User: The target is an OmpR/PhoB-type domain-containing protein from Vibrio: MNNVLQKARTTDSTIRIGELNYNPFSRELSNSEGSVSLEQRNLDILELLLENVGIPQTSEDIIERIWDSKFVSKNVISNRISSLRATLRDLDQTNDPNKTLITYPKKGYYLNPESVSILDIKKKRLRQEKRKRKI
The starting binder is a nanobody: EVKLVESGGGLVQPGGSLRLSCAASGSTSNINVMGWYRQTPGKQRDLVADILTIGLTNYGDSVKGRFTISRDNTKNTVYLQMNSLKPEDTAVYYCYGFSYDQTDYWGQGTQVTVSS

Modelled complex:
């Protein structure tokens, strides 16, 4: 399934990315310690990549989808990708962000399908109950 | 550090076939893309074909349908099957590797010559 974002939304599910969870409704990334919100453009890029898991999105694809201006440079996109990787690195100490959010030269960027899955609602509840019991 | 070693080049008649191999050694778990570029004197290296660890392939326009790239992830080896060779395929063929941390690696090159 390439459009993981849409599937998660239609099933009221959380998305797992490496060791992180992305909630498509609150639009927050979380790990075992808490949640963060991304800057709007980085969030838009993450969601575009979640709509196209395993399918490289060129800088041009990203610009066309997210910006209404043809004057956005490829450097803006590469900087945003680097910022997303930095966020992944900060929140996920287990996985290499370069193996989660992958560059394919001249073809673009994509999320590794092996790093992305949809969490069952029952598993989500169990995790929340497990954390509460530890307090 | 990654080292790439090519083999399989040589002289072949038009319409013939060759198979190139390239073995990677060193920090090979960090290599996402493997493939082949070629270069004729006075020109830049042009993509021939590449292949990702997940099996996604990309071919240069001039070789589509004639060349096939494949990869053995357990041996960290990439192969290029070149069929229906033409004189314009004559070039030095370089093995190429690209890491997840975006480092380029190049082999030493192997000459392919297609001539009567």
């Amino acid at each position: 399934m390439n459009n993981v974002l849409q599937k998660a939304r239609t099933t009221d599910s959380t998305i797992r990315i490496g060791e992180l969870n992305y909630n498509p409704f609150s639009r927050e990334l979380s790990n075992s310690e808490g949640s963060v919100s991304l800057e709007q453009r980085n969030l838009d890029i993450l969601e575009l990549l979640l709509e196209n898991v395993g399918i490289p999105q060129t800088s041009e694809d990203i610009i066309e989808r997210i910006w209404d201006s043809k004057f956005v440079s490829k450097n803006v996109i590469s900087n945003r990708i680097s910022s997303l990787r930095a966020t992944l690195r900060d929140l996920d100490q287990t996985n290499d962000p370069n193996k989660t959010l992958i560059t394919y030269p001249k073809k673009g960027y994509y999320l590794n399908p092996e790093s992305v899955s949809i969490l069952d609602i029952k598993k989500k509840r169990l995790r929340q109950e497990k954390r509460k019991r530890k307090i | 550090e990654v080292k790439l070693v090519e083999s399989g080049g040589g002289l072949v008649q038009p319409g013939g076939s060759l198979r190139l191999s390239c073995a990677a050694s060193g920090s090979t778990s960090n290599i996402n893309v493997m493939g082949w570029y070629r270069q004729t004197p006075g020109k830049q290296r042009d993509l021939v074909a590449d292949i990702l660890t997940i099996g996604l392939t990309n071919y240069g326009d001039s070789v589509k349908g004639r060349f096939t790239i494949s990869r053995d992830n357990t041996k960290n080896t990439v192969y290029l099957q070149m069929n229906s060779l033409k004189p314009e395929d004559t070039a030095v063929y370089y093995c190429y590797g690209f890491s997840y941390d975006q480092t380029d690696y190049w082999g030493q090159g192997t000459q392919v010559t297609v001539s009567s």
Where do they meet?

Reply: The site centers on the target's strand residues Ile102, Thr103, Tyr104, Lys107 and Tyr110, with loop residues Pro56 and Pro105 and helical Asn98 and Lys99. All three binder CDRs reach it. Numbering runs sequentially along each chain, not by an antibody scheme. Every structure here, and every gain, loss or tie, is computed rather than measured. Each step is compared with the incumbent, the best design so far.

User: What happens with valine 33 to proline and leucine 56 to valine? The valine, in CDR1, rests on target Tyr104, and the leucine, in CDR2, on target Pro56.

Reply: The pair is computed to be unfavorable, and no reliable pose emerges. Proline may strain the backbone, or valine may fall short of the target.

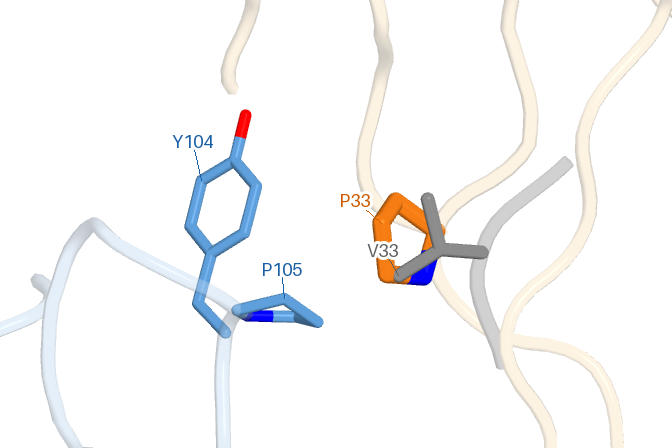
Valine 33 to proline near target Tyr104 and Pro105, with the old side chain gray, the new one orange and target residues blue. In every panel, a dashed line is a polar contact in that particular model; some don't hold up in repeat predictions, and the text doesn't count them.

User: Next come leucine 56 to asparagine, asparagine 58 to aspartate and glutamine 102 to serine. The originals touch target Pro56, Lys107 and Thr103, respectively, the asparagine through a hydrogen bond.

Reply: Predicted affinity decreases, and the binder's placement becomes uncertain. Losing a nonpolar partner for target Pro56 could matter, though the three effects cannot be separated.

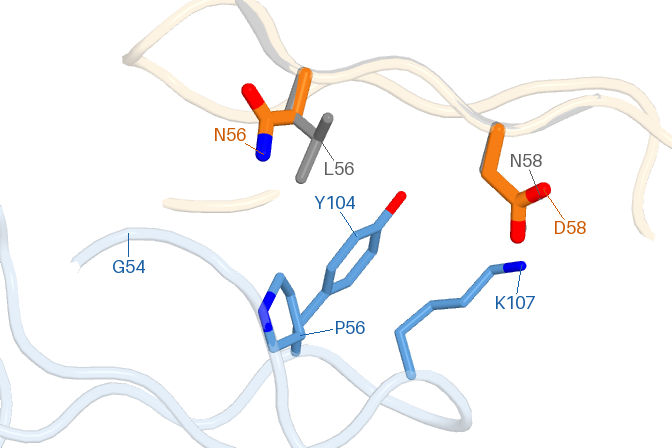
Leucine 56 to asparagine and asparagine 58 to aspartate, overlaid on the earlier pose near target Pro56 and Lys107.

User: What about aspartate 50 to glutamate, tyrosine 96 to glutamate and tyrosine 100 to asparagine? Binder Asp50 hydrogen-bonds to target Tyr104. In CDR3, Tyr96 grazes target Pro105, and Tyr100 lies against target Asn98, Lys99 and Ile102.

Reply: This is predicted to be harmful, with no dependable pose. Removing two rings probably costs packing, and the longer acid may misplace the hydrogen bond.

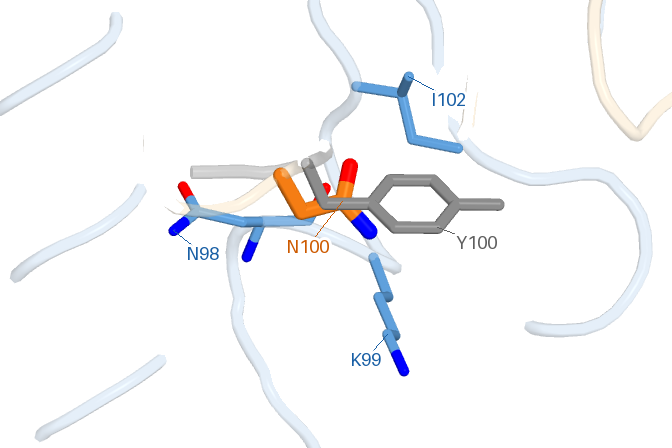
Tyrosine 100 to asparagine, overlaid on the earlier pose near target Asn98, Lys99 and Ile102.

User: And phenylalanine 98 to valine alone? That CDR3 ring sits on target Pro105.

Reply: It is expected to hurt, leaving the complex poorly defined. Aromatic faces stack well on proline, and valine likely cannot replace that surface.

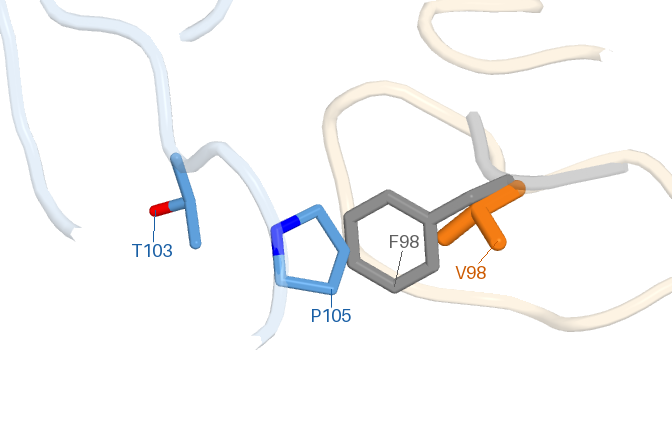
Phenylalanine 98 to valine beside target Thr103 and Pro105.

User: How does serine 99 to glycine fare? This CDR3 serine has no lasting target contact.

Reply: The mutation is computed to be favorable and joins the incumbent. Glycine makes no lasting contact either, so contacts don't explain the gain. Its backbone freedom may help the neighboring binder rings settle.

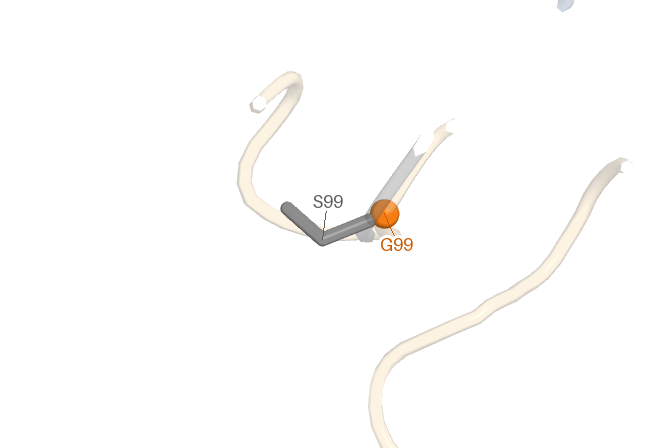
Serine 99 to glycine, with no target residue close enough to draw.

User: With that glycine present, what does phenylalanine 98 to valine do? The ring still meets target Pro105.

Reply: Predicted affinity again decreases, without a trustworthy pose. A more flexible loop apparently does not make up for the missing ring.

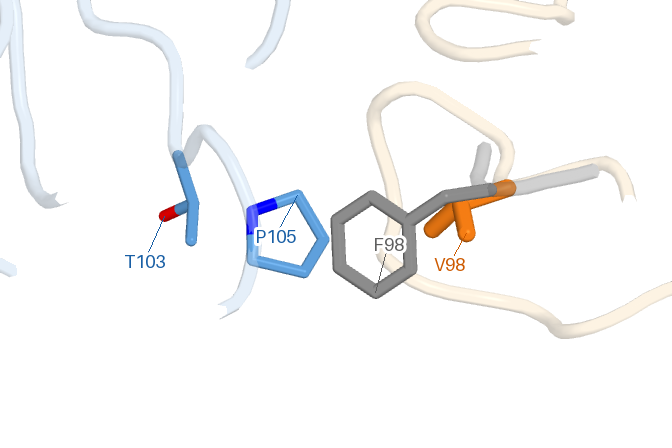
Phenylalanine 98 to valine near target Thr103 and Pro105.

User: Take tyrosine 96 to tryptophan, phenylalanine 98 to histidine and tyrosine 100 to phenylalanine. The first two originals meet target Pro105, Tyr96 only faintly, and the third meets target Lys99 and Ile102.

Reply: The set is predicted to be highly damaging, and the pose is unresolved. All three positions keep rings, so size and polarity probably matter beyond aromatic character.

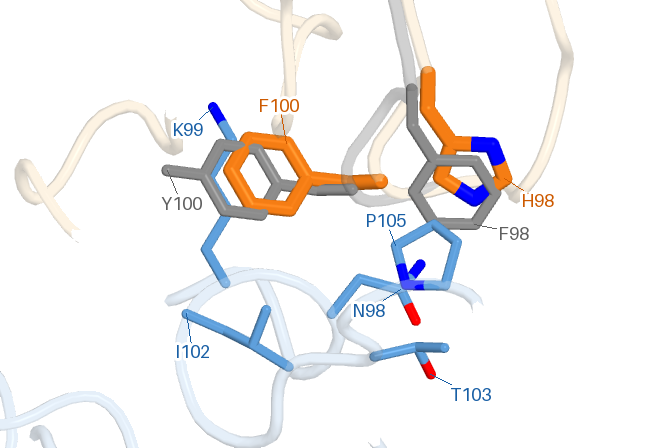
Phenylalanine 98 to histidine and tyrosine 100 to phenylalanine near target Lys99, Ile102 and Pro105.

User: What of asparagine 32 to threonine? This CDR1 residue only brushes target Ile102, Thr103 and Tyr110.

Reply: It is expected to hurt badly, and no convincing pose remains. Such light contacts hardly explain that. The amide may supply polar interactions or a loop shape that branched threonine cannot.

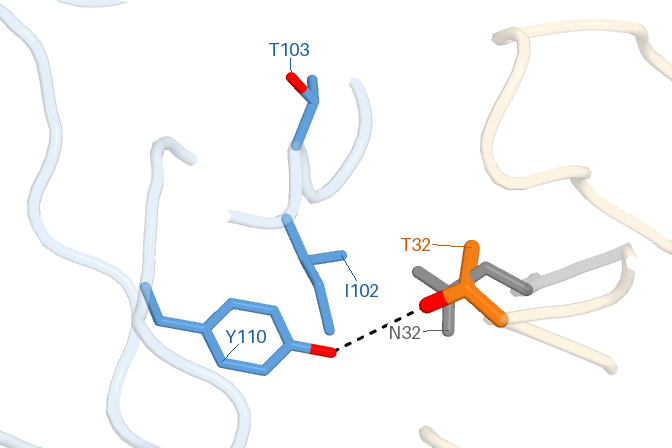
Asparagine 32 to threonine beside target Ile102, Thr103 and Tyr110.

User: Consider aspartate 50 to tyrosine, phenylalanine 98 to threonine and glutamine 102 to tyrosine. The originals engage target Tyr104, Pro105 and Thr103, respectively.

Reply: Together they are computed to be strongly unfavorable, with no clear placement. The acid's hydrogen-bonding group and the ring on target Pro105 both go, and the new tyrosines may crowd the site.

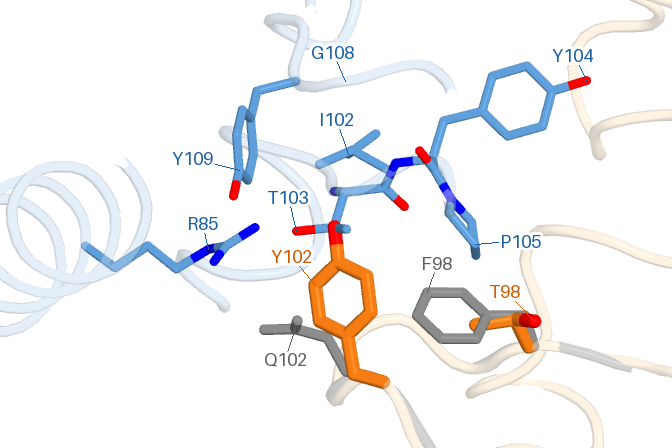
Phenylalanine 98 to threonine and glutamine 102 to tyrosine, overlaid on the earlier pose near target Arg85, Thr103 and Pro105.

User: And valine 33 to isoleucine with glutamine 102 to glutamate? The valine contacts target Tyr104, and the CDR3 glutamine target Thr103.

Reply: Predicted affinity increases, and both enter the incumbent. Binder Ile33 stays on target Tyr104, while Glu102 keeps its packing and adds a hydrogen bond to target Thr103. Extra nonpolar surface or the carboxylate, a good acceptor, could be responsible.

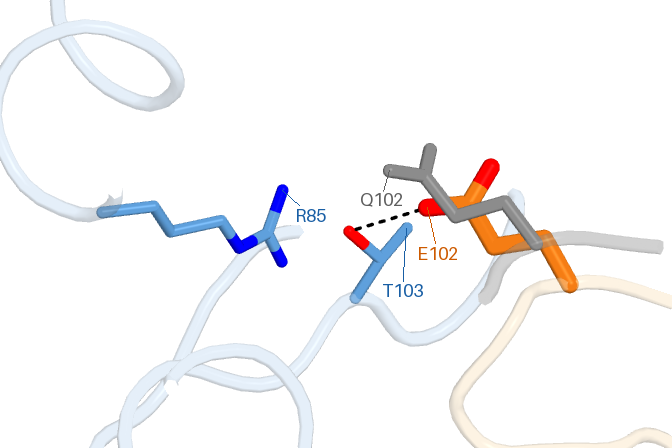
Glutamine 102 to glutamate near target Arg85 and Thr103.

User: What about phenylalanine 98 to tyrosine with tyrosine 100 to valine? The first ring covers target Pro105, the second target Asn98, Lys99 and Ile102.

Reply: This is predicted to be very harmful, and the pose is in doubt. Valine probably cannot span that patch, though the added hydroxyl at binder position 98 may also interfere.

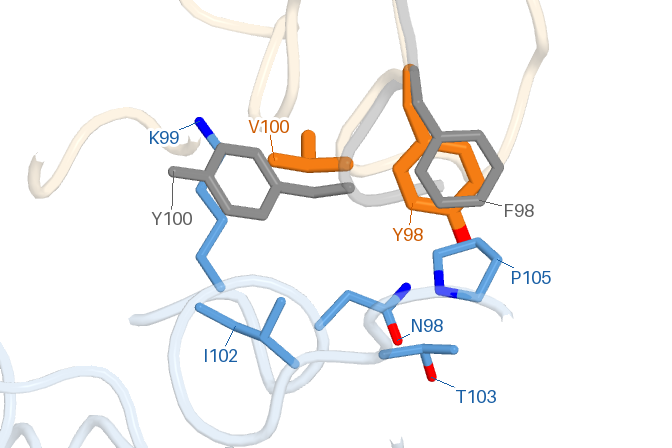
Phenylalanine 98 to tyrosine and tyrosine 100 to valine, overlaid on the earlier pose near target Lys99, Ile102 and Pro105.

User: Now take isoleucine 33 to aspartate, phenylalanine 98 to tyrosine and tyrosine 100 to alanine. The isoleucine leans on target Tyr104, and the rings have those same partners.

Reply: Predicted affinity decreases sharply, with no credible pose. Burying a charge against target Tyr104 is likely costly, as is losing the ring at binder position 100.

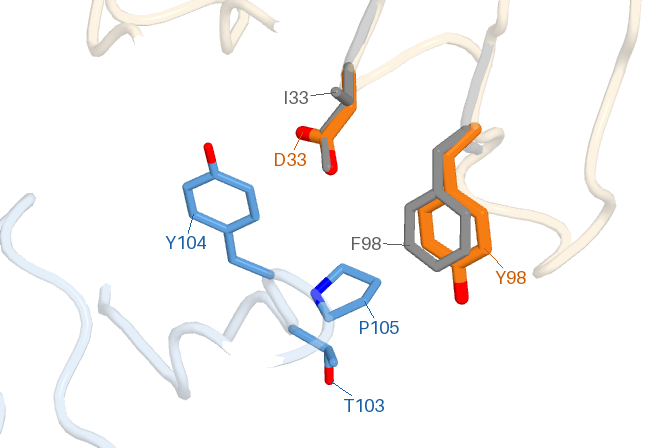
Isoleucine 33 to aspartate and phenylalanine 98 to tyrosine, overlaid on the earlier pose near target Tyr104 and Pro105.

User: In CDR2, what do leucine 52 to glutamine, leucine 56 to isoleucine and asparagine 58 to isoleucine do? Binder Leu52 contacts target Tyr104 and Tyr110, Leu56 meets target Pro56, and Asn58 now just skims target Tyr104 and Lys107.

Reply: They are computed to be markedly unfavorable, and the binder has no settled position. Polar glutamine may suit the two tyrosines poorly, and the branched isoleucines may distort the local fit.

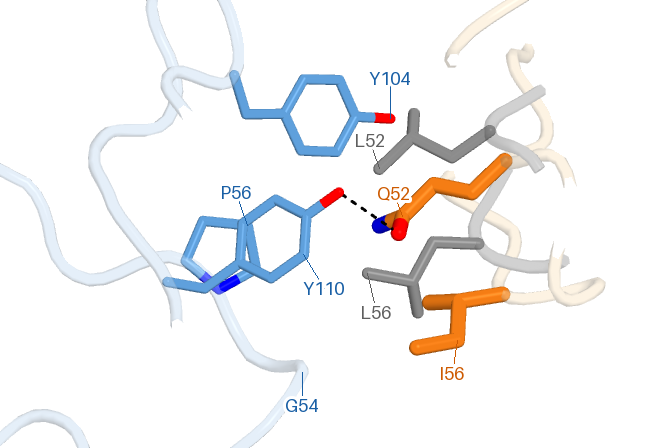
Leucine 52 to glutamine and leucine 56 to isoleucine near target Pro56, Tyr104 and Tyr110.

User: How about leucine 52 to proline, threonine 53 to arginine and aspartate 104 to glutamate? The leucine touches target Tyr104 and Tyr110, while the others, in CDR2 and CDR3, lack stable contacts.

Reply: The combination is predicted to be advantageous and becomes the incumbent. Binder Pro52 packs against target Tyr104 alone, and Asn58 regains its packing against target Lys107. Binder Arg53 and Glu104 hold no stable contact. Proline might stiffen CDR2 in a useful shape, but no single mutation can be credited.

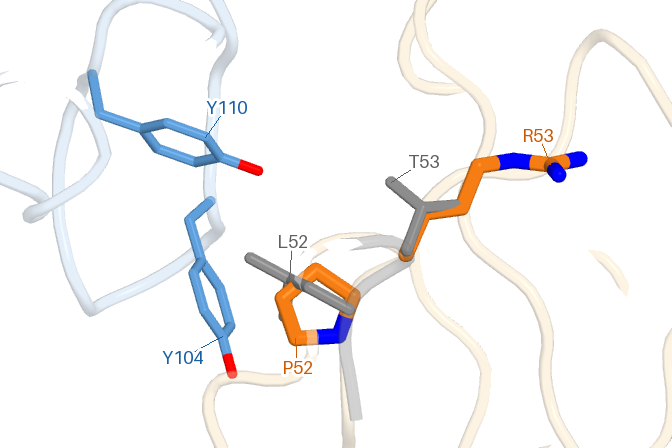
Leucine 52 to proline and threonine 53 to arginine near target Tyr104 and Tyr110.

User: Next are serine 29 to threonine, isoleucine 54 to leucine and tyrosine 100 to proline. The CDR1 serine grazes target Lys99, the CDR2 isoleucine sits against target Gly54, Tyr110 and Pro113, and the tyrosine covers target Asn98, Lys99 and Ile102.

Reply: These are expected to hurt greatly. The binder adopts another pose, where none of the new residues keeps a steady contact. Disturbing two packing patches at once may undo the original arrangement.

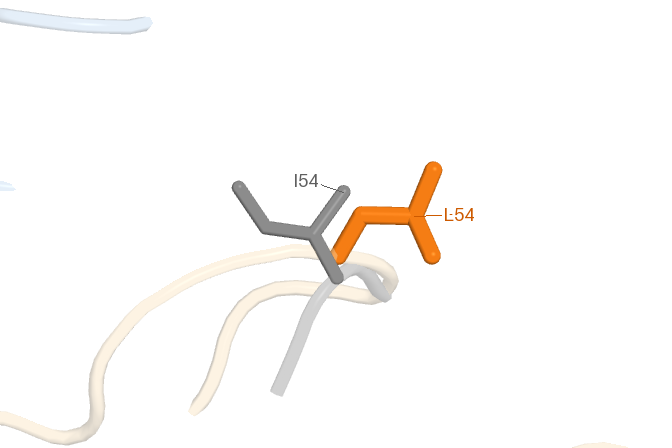
Isoleucine 54 to leucine, with the old binder overlaid on the new pose and no target residue close enough to draw.

User: What does asparagine 58 to aspartate do alone? The asparagine lies against target Lys107.

Reply: It is predicted to be tolerated, with about the same result, so the incumbent stays. Binder Asp58 keeps the packing and forms a salt bridge with target Lys107. The cost of stripping water from the charges may cancel their attraction.

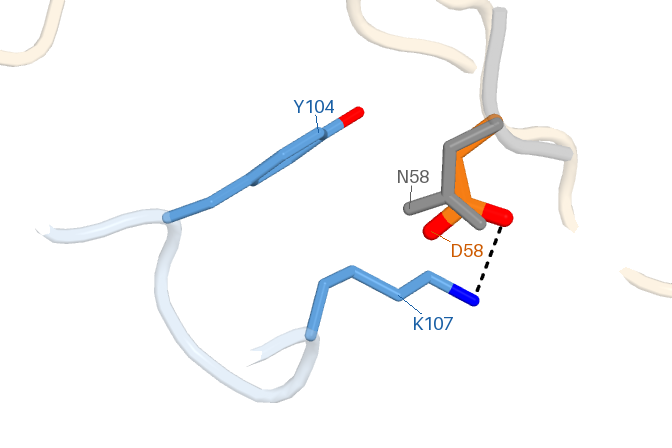
Asparagine 58 to aspartate beside target Tyr104 and Lys107.

User: And serine 29 to glutamine, proline 52 to arginine and tyrosine 100 to proline? The serine brushes target Lys99, the proline meets target Tyr104, and the tyrosine spans target Asn98, Lys99 and Ile102.

Reply: Predicted affinity decreases steeply, and no pose is well supported. Arginine may be too bulky beside target Tyr104, while proline both removes the aromatic ring and constrains CDR3.

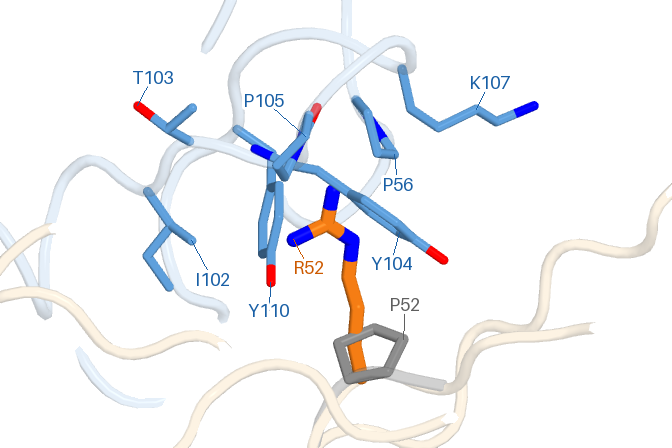
Proline 52 to arginine, overlaid on the earlier pose near target Tyr104, Lys107 and Tyr110.

User: What about leucine 56 to aspartate with asparagine 58 to valine? The originals contact target Pro56 and Lys107, respectively.

Reply: The pair is predicted to be harmful. Binder Asp56 leaves target Pro56 and only grazes target Tyr104, while Val58 packs against target Tyr104 and Lys107. Binder Ile54 trades target Gly54, Tyr110 and Pro113 for Glu114. Binder Ile33 gains target Pro105, and Phe98 gains target Thr103. Those additions apparently cannot offset the lost nonpolar packing in CDR2.

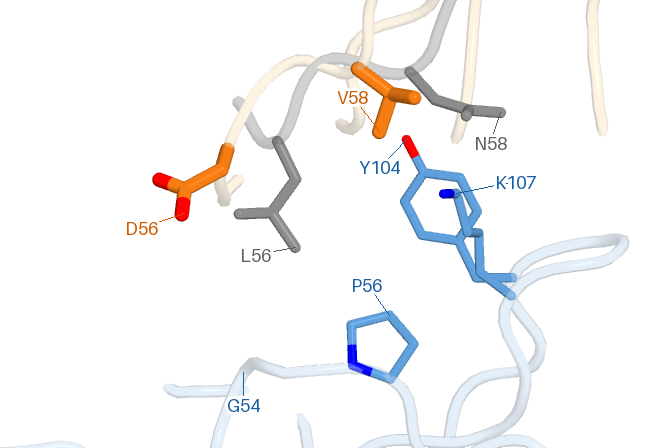
Leucine 56 to aspartate and asparagine 58 to valine near target Pro56, Tyr104 and Lys107.

User: Which design comes out best overall?

Reply: It is the incumbent, which carries serine 99 to glycine, valine 33 to isoleucine, glutamine 102 to glutamate, leucine 52 to proline, threonine 53 to arginine and aspartate 104 to glutamate. It is computed to be far more favorable than the start, with a confidently modelled interface.

Its sequence is: EVKLVESGGGLVQPGGSLRLSCAASGSTSNINIMGWYRQTPGKQRDLVADIPRIGLTNYGDSVKGRFTISRDNTKNTVYLQMNSLKPEDTAVYYCYGFGYDETEYWGQGTQVTVSS

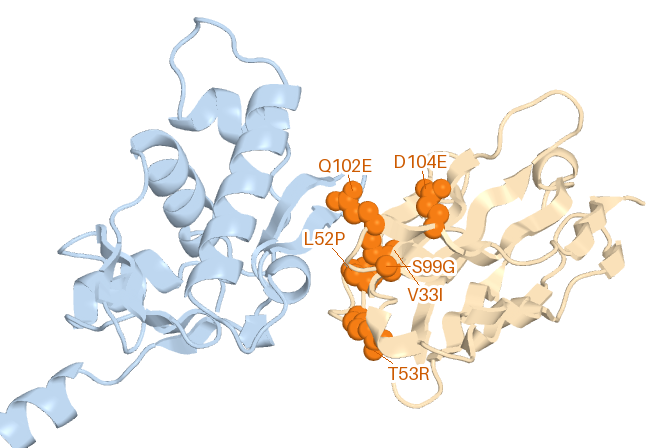
The final complex, with the target pale blue, the binder pale orange and side chains that differ from the start as orange spheres.

User: So what does this target want from a binder?

Reply: The predictions favor surrounding target Tyr104 with nonpolar Ile33 and Pro52, plus a hydrogen bond from binder Asp50. They favor binder Phe98 on target Pro105, and binder Tyr100 across target Asn98, Lys99 and Ile102. Aliphatic side chains complete the packing, with binder Ile54 on target Gly54, Tyr110 and Pro113, and binder Leu56 on target Pro56.

Among polar contacts, binder Asn32 hydrogen-bonds to target Tyr110 in the final model, as Glu102 does to target Thr103. Either asparagine or aspartate at binder position 58 suits target Lys107, and glycine is preferred to serine at binder position 99.

The clearest mutations to avoid are phenylalanine 98 to valine and asparagine 32 to threonine, each predicted to hurt alone. The predictions also disfavor replacing binder Tyr100 or putting polar or charged groups at binder positions 33, 52 and 56, though that evidence comes only from combined mutations.